Recognition of a Staphylococcaceae AMP-binding protein by a minibinder

The starting design is a 66-residue minibinder that lies along an exposed strand of an AMP-binding protein from Staphylococcaceae. All structures and binding effects described here are inferred by computation rather than measured.

The target, possibly one domain of the full protein: MKDIVYSLIENEKNYPDQIAIRHNDETINYRELNQYTNRLAELIKDSQSPLIVYGHMSPYMIVGMLASLKAGCGYVPIDVSMPEDRISSIIEKVEPDYTLNTTESLLDIKHNHIFDLNIFNDMDTS

The starting design: GEFDIIEELSGGPFYKVQVKTDDDSFSPKIYKKVKKYAKKIRKKDPDAKVFAAIFTKNLVRFEFDN

A model of the two together, with the target as the first chain:
């Protein structure tokens, strides 16, 4: 059985404009998915710990998870509803190098470099 | 089924459901299967956030179950 990362590369090659991730009306096609996951994987390539992926039901939660697979560091998803003391316990145990914040809210996690969704913007298209 | 997987992620509430179809398209049948697994998960964890990895003959798609 092919792994998911390999399948997504083939899907981009063959069907770049088809939907890869969907949540309601929010979609990411295969071209975008591979671009976004490659970009994040490069940013976290030196990570010695799982990537924290913070948010709710956003397609970018899946982008974070797939980028961590490409980088080989693993991931820990944290939902916005999780109590702060439980989040703190996870952070202490995981000791993450990086967090992807998929929300529009500020996230204050000490000893952690936090990326927001603007890392996926293309300067040529803005 | 044999290729169907339910995985609790890192202390929750996120779950991954992997389902497969022999079809080359994302038909209602495979989405009904996702709904069935999500219902099972939510009996145990009512706050579960379920995302599906859906495999057809040629494609893999990810979708959150609402």
């Amino acid at each position: 059985m092919k792994d998911i990362v390999y399948s997504l590369i083939e899907n981009e090659k063959n069907y770049p404009d088809q939907i890869a991730i969907r949540h309601n009306d929010e979609t990411i096609n295969y071209r975008e998915l591979n671009q976004y996951t490659n970009r994040l994987a490069e940013l976290i390539k030196d990570s010695q710990s799982p990537l924290i992926v913070y948010g709710h039901m956003s397609p970018y939660m899946i982008v974070g998870m797939l980028a961590s697979l490409k980088a080989g560091c693993g991931y820990v998803p944290i939902d916005v509803s999780m109590p702060e003391d439980r989040i703190s316990s996870i952070i202490e145990k995981v000791e993450p190098d990086y967090t992807l914040n998929t929300t529009e809210s500020l996230l204050d996690i000490k000893h952690n470099h936090i990326f927001d969704l603007n890392i996926f913007n293309d300067m040529d298209t803005s | 089924g044999e290729f169907d997987i339910i995985e609790e992620l890192s202390g929750g509430p996120f779950y991954k459901v992997q389902v497969k179809t022999d079809d080359d398209s994302f038909s209602p049948k495979i989405y009904k299967k996702v709904k069935k697994y999500a219902k099972k998960i939510r009996k145990k964890d009512p706050d579960a956030k379920v995302f599906a990895a859906i495999f057809t003959k040629n494609l893999v798609r990810f979708e959150f179950d609402n």

The binder's fourth strand pairs with the target, its F62 and F64 making backbone hydrogen bonds to the stretch from A20 to R22. These two phenylalanines and binder F51 gather around target I62, which lies in a helix. To one side, binder F14 and K49 meet target D79; to the other, binder L59 and V60 meet target N11 and Y30. Each variant is made from, and compared with, the best design so far, called the working design.

1. The predicted outcome of F14W, in the second strand, is improved engagement of the target. The phenylalanine rests against target M61, P77 and D79. Tryptophan keeps these contacts and also reaches target H56 and M57, so its larger ring probably covers this surface more fully. F14W enters the working design.

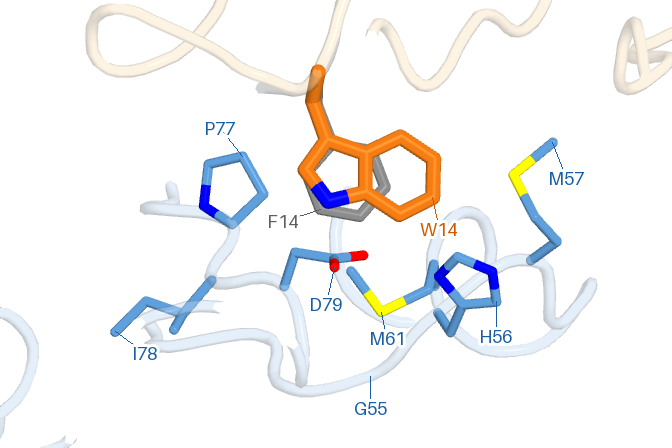
F14W beside target H56, M57, M61, P77 and D79, with the old side chain gray, the new one orange and target residues blue. These views use one predicted model apiece and draw its polar contacts as dashes; the text follows the consensus of the predictions, so the two can differ.

2. With R61M and F64D, both in the fourth strand, the binder is expected to hold the target far less firmly. Binder R61 had hydrogen-bonded to the backbone of target I19, while F64 lay against target H23, M57, S58, P59 and I62. No reliable complex emerges. Burying a carboxylate in place of a ring is probably costly, though either substitution could be responsible.

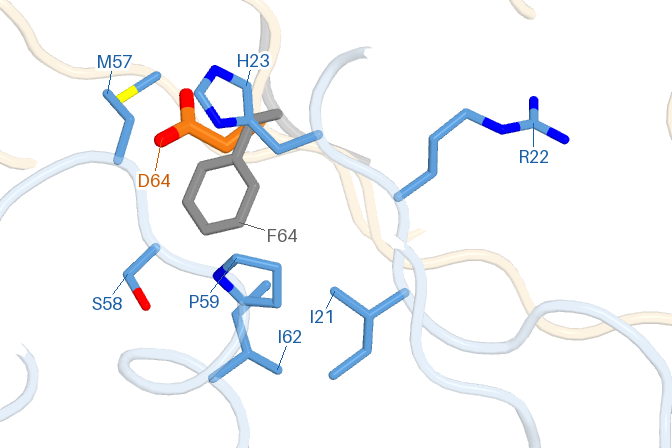
F64D, superimposed on the earlier pose, among target H23, M57, S58, P59 and I62.

3. Modelling suggests that K49D and F62H, in the third and fourth strands, greatly hinder recognition. The binder no longer finds a definite placement. Aspartate at 49 would face the like charge of target D79, and histidine at 62 would bring polarity among target I21, I62 and L66. The two effects cannot be separated here.

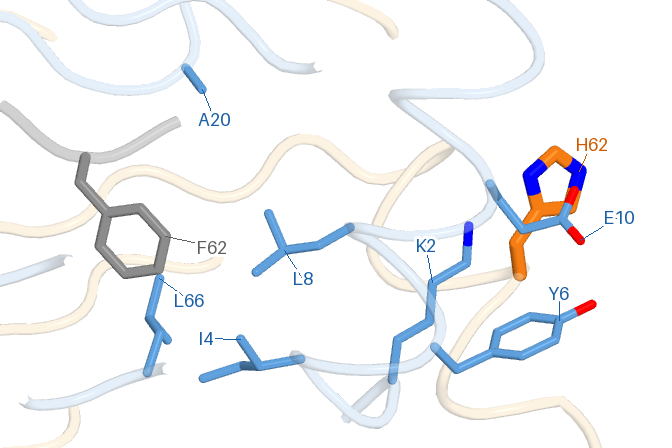
F62H, overlaid on the earlier pose, near target I4, L8, A20 and L66.

4. For R61E alone, the computed verdict is much worse. The arginine touches target I19 and bonds to its backbone, but also sits near the positive charge of target R22, so an acid might seem a better partner. Instead the binding mode becomes uncertain. Simple charge pairing appears a poor guide to this position.

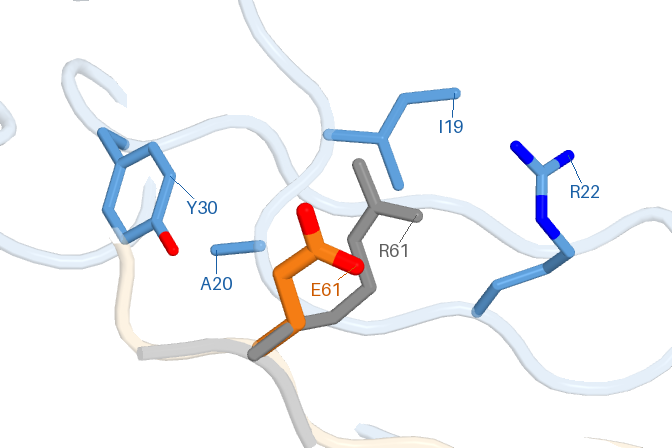
R61E with target I19, A20, R22 and Y30.

5. The modelled effect of F51Q and F62E is sharply reduced engagement. Binder F51, in the third strand, had covered target I62 and M65, next to the patch occupied by F62. With both rings replaced, no dependable pose remains, plausibly because polar groups shed water here without finding partners in return.

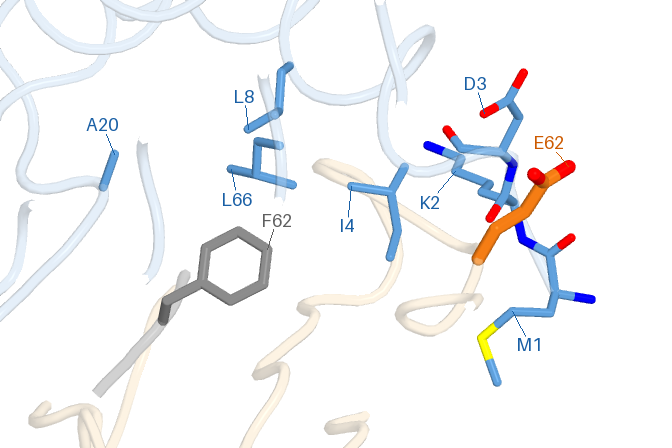
F62E, placed on the earlier pose, near target I4, L8, A20 and L66.

6. By the model's reckoning, the variant with W14F and F62M is a far weaker binder than the working design. It has no well-defined position on the target. Since W14F merely restores the starting residue, which supports a defined complex, that loss points to F62M. Methionine is hydrophobic, but a flexible chain seems a poor replacement for a flat ring against target I21, I62 and L66.

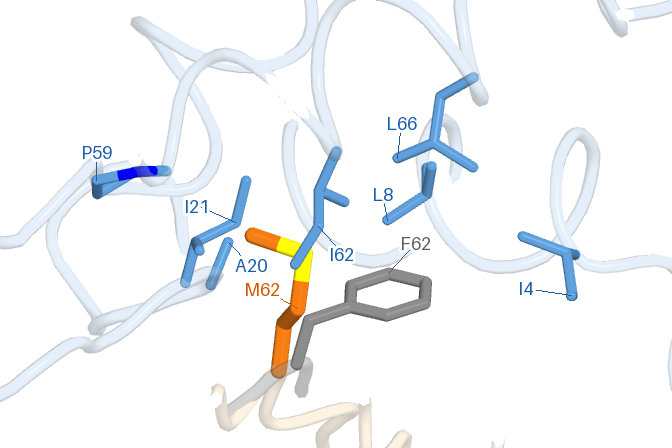
F62M, superimposed on the earlier pose, among target I4, I21, I62 and L66.

7. The predicted result of K29E and Y31E, in the binder's helix, is an improvement. Position 29 makes no lasting target contact, and position 31 only grazes target R22 before and after. Elsewhere, binder V60 gains contact with target I4, and binder R61 loses its hydrogen bond to target I19. Added negative charge may suit target R22, but the contacts offer no clear explanation. Both substitutions are carried forward.

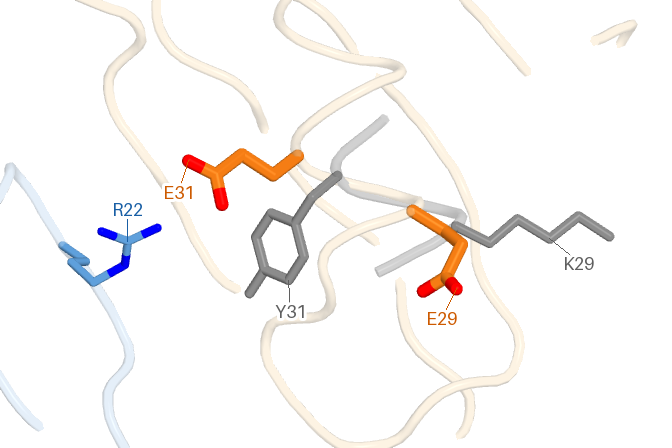
Y31E and K29E, shown with target R22.

8. With E63F in the fourth strand and D65S just beyond it, the binder is predicted to hold the target about as firmly. Phenylalanine still leans on target R22 but cannot form the glutamate's salt bridge, while position 65 continues to brush target M57. Binder R61 regains its bond to target I19, and binder N66 loses one to target H23. The salt bridge seems dispensable in this setting. The working design is unchanged.

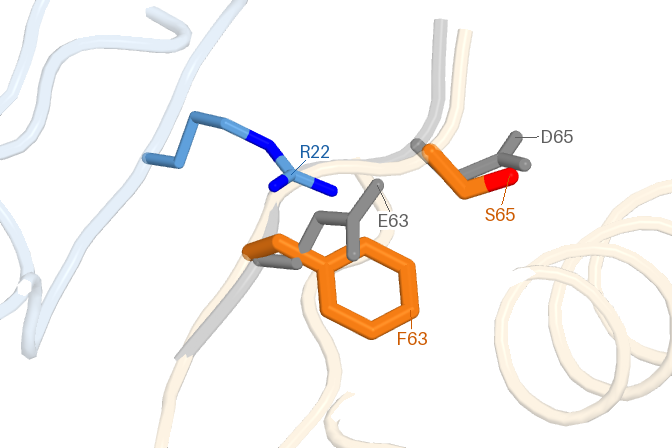
E63F and D65S, shown with target R22.

9. The model suggests that R61F strongly impairs recognition. The ring contacts target A20, as the arginine does; binder L59 loses contact with target N11, and binder K20 now touches target M1. These small shifts hardly account for so large an effect, but together with R61E the result implies a preference for arginine.

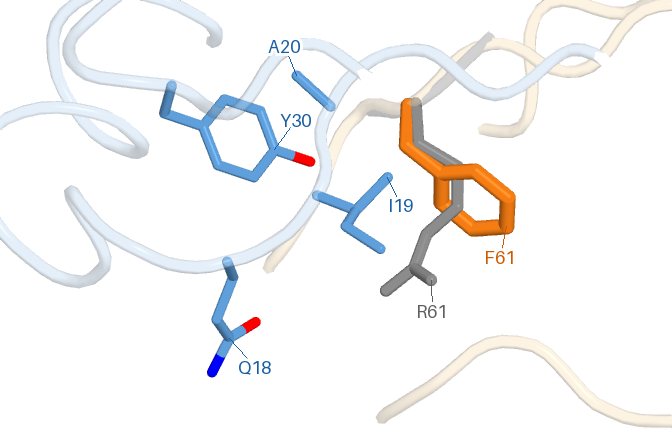
R61F beside target Q18, I19, A20 and Y30.

10. For K49Q with E63N, the prediction is much weaker binding. Binder K49 had lain along target H56 and M57 and formed a salt bridge with D79, while binder E63 paired with target R22. The neutral amides can form neither bridge, and the variant cannot be placed reliably. Because variant 8 tolerates losing the bridge at 63, K49Q is the likelier cause, though it is not tested alone.

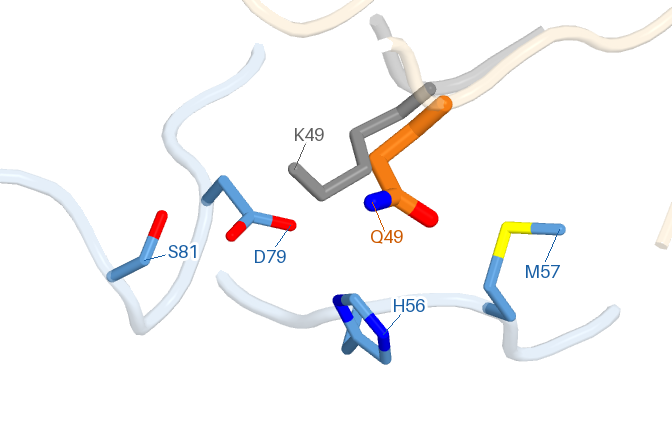
K49Q with target H56, M57, D79 and S81.

11. The computed effect of A53V, in the third strand, and N66D, at the C-terminus, is improved engagement. Valine just reaches target I4, whereas alanine has no persistent contact. Aspartate preserves the asparagine's hydrogen bonds to target H23 and N24 and adds packing against H23. Either may contribute a closer fit, and both join the working design.

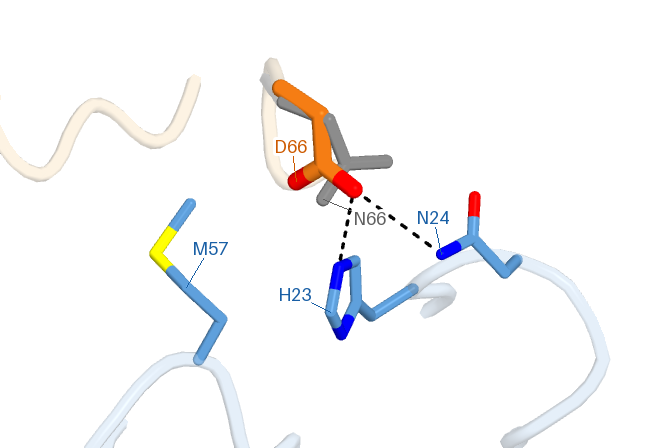
N66D beside target H23, N24 and M57.

12. As modelled, the L9Y variant is a far weaker binder than the working design. The leucine, in a loop, rests on target P77. Tyrosine retains that contact and both touches and hydrogen-bonds to target Y75, while binder P13 meets target D79. The contacts do not explain the loss, and show that a more extensive interface need not be a better one.

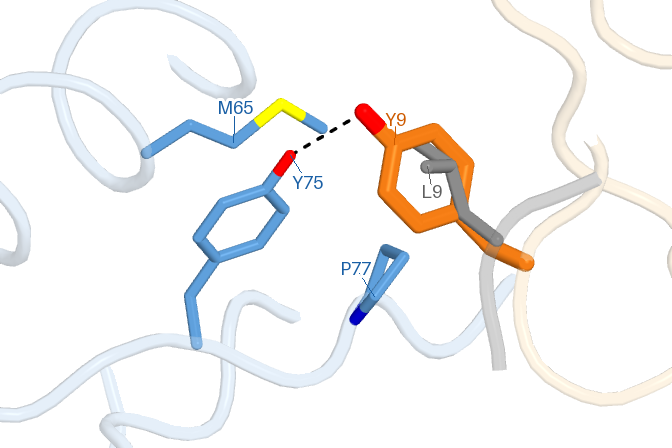
L9Y with target M65, Y75 and P77.

13. The expected outcome of Q18M, in the second strand, with E63K is a large loss of engagement. Position 18 stays clear of the target. Lysine at 63 gives up the salt bridge and scarcely reaches target R22, and binder V60 and F62 both leave target I4 as other contacts shift. Since phenylalanine is tolerated at 63, repulsion from target R22 is a better guess than the missing bridge, although Q18M may contribute.

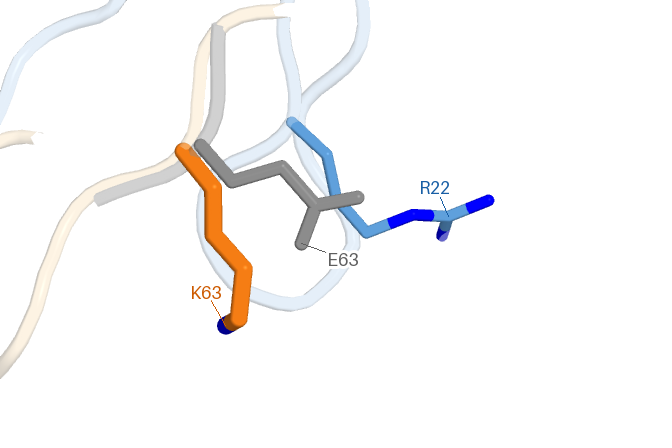
E63K beside target R22.

14. With E8V, in the first strand, and Q18E, the binder is predicted to hold the target less firmly. Neither position makes sustained target contact before or after, yet binder W14 loses its contact with target D79. The effect is presumably indirect, and its source is unresolved.

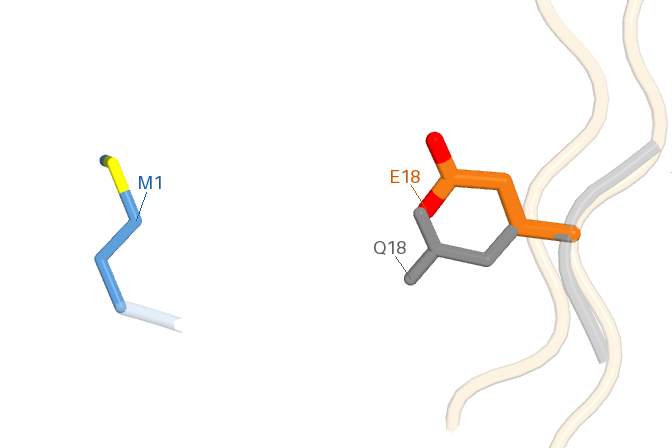
Q18E, shown with target M1.

15. Modelling indicates that F64K severely hinders recognition. The ring had nestled among target H23, M57, S58, P59 and I62, and with lysine no convincing complex forms. Read alongside variant 2, this single substitution suggests that the pocket is ill suited to charge of either sign.

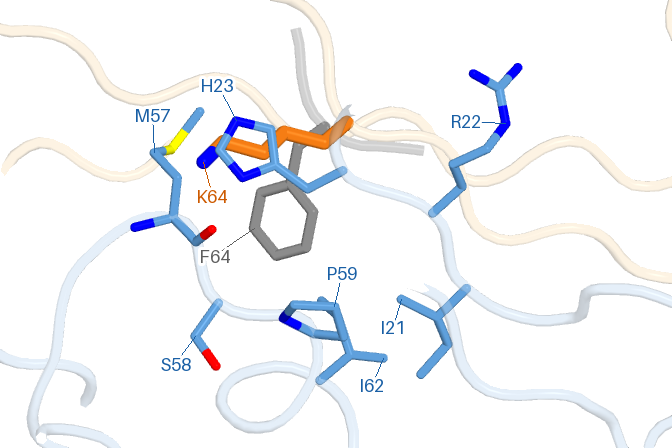
F64K, overlaid on the earlier pose, among target H23, M57, S58, P59 and I62.

16. For K40E, the computed verdict is no appreciable difference. Neither side chain at this helix position has a regular partner on the target, which probably explains why reversing the charge matters so little. The working design keeps K40.

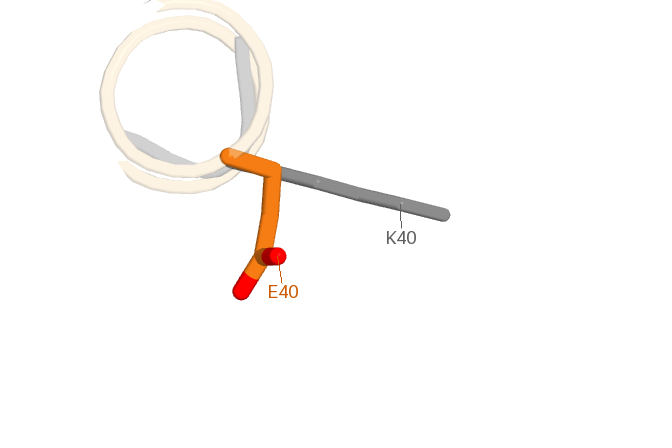
K40E, with no target residue near enough to be drawn.

17. The predicted effect of F64V is greatly reduced engagement. Valine preserves the backbone pairing with target R22 and still touches H23, M57 and I62, but falls short of target S58 and P59. Binder V60 and F62 also lose contact with target I4. The pocket appears to need the size and shape of the ring as well as its hydrophobicity.

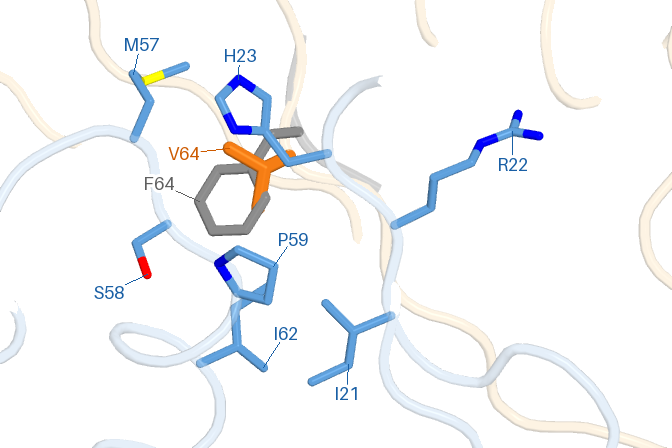
F64V among target R22, H23, M57, S58, P59 and I62.

18. By the model's estimate, the L9M variant is a weaker binder than the working design. Methionine keeps the leucine's contact with target P77 and extends to target Y75. The penalty is smaller than for tyrosine, but both results suggest that a longer side chain fits this site less well.

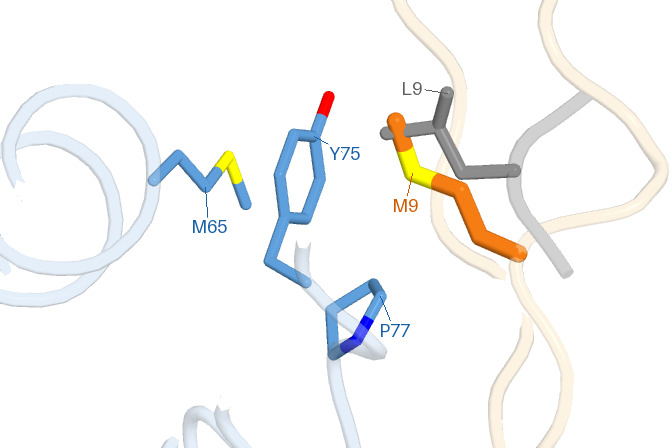
L9M with target M65, Y75 and P77.

The best design overall is variant 11, which carries F14W, K29E, Y31E, A53V and N66D. It is predicted to bind far better than the starting design, and its interface is modelled with confidence.

Its sequence: GEFDIIEELSGGPWYKVQVKTDDDSFSPEIEKKVKKYAKKIRKKDPDAKVFAVIFTKNLVRFEFDD

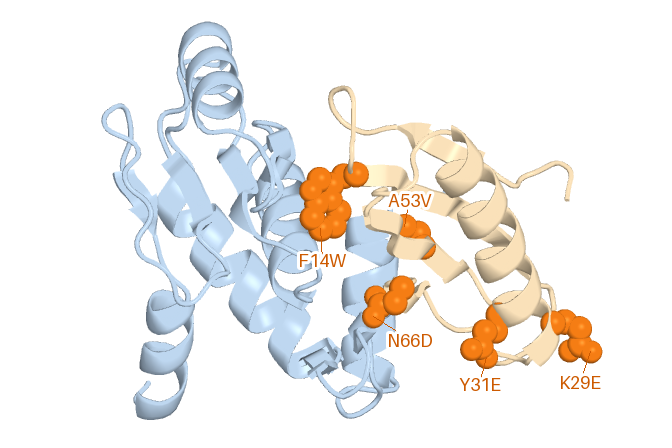
The final complex, with the target pale blue, the binder pale orange and the side chains that differ from the start as orange spheres.

Against this target, the predictions favor a binder strand that pairs with target A20 and R22 and presents phenylalanines at 62 and 64. These rings, with binder F51, cover the hydrophobic surface around target I62. Beside that core, tryptophan is preferred to phenylalanine at binder position 14, where it spans target H56, M57, M61, P77 and D79. The predictions also favor leucine at 9, arginine at 61 despite the nearby target R22 and, on the evidence of paired substitutions only, lysine at 49 opposite target D79. Glutamates at 29 and 31 help as a pair, as does valine at 53 with aspartate at 66.

The changes to avoid, by the same predictions, are charged, polar or nonaromatic replacements at binder positions 62 and 64, longer side chains at 9, and probably a polar residue at 51 or a positive charge at 63. There appears to be more freedom at 40 and 65, and 63 seems able to meet target R22 with either an acid or an aromatic ring.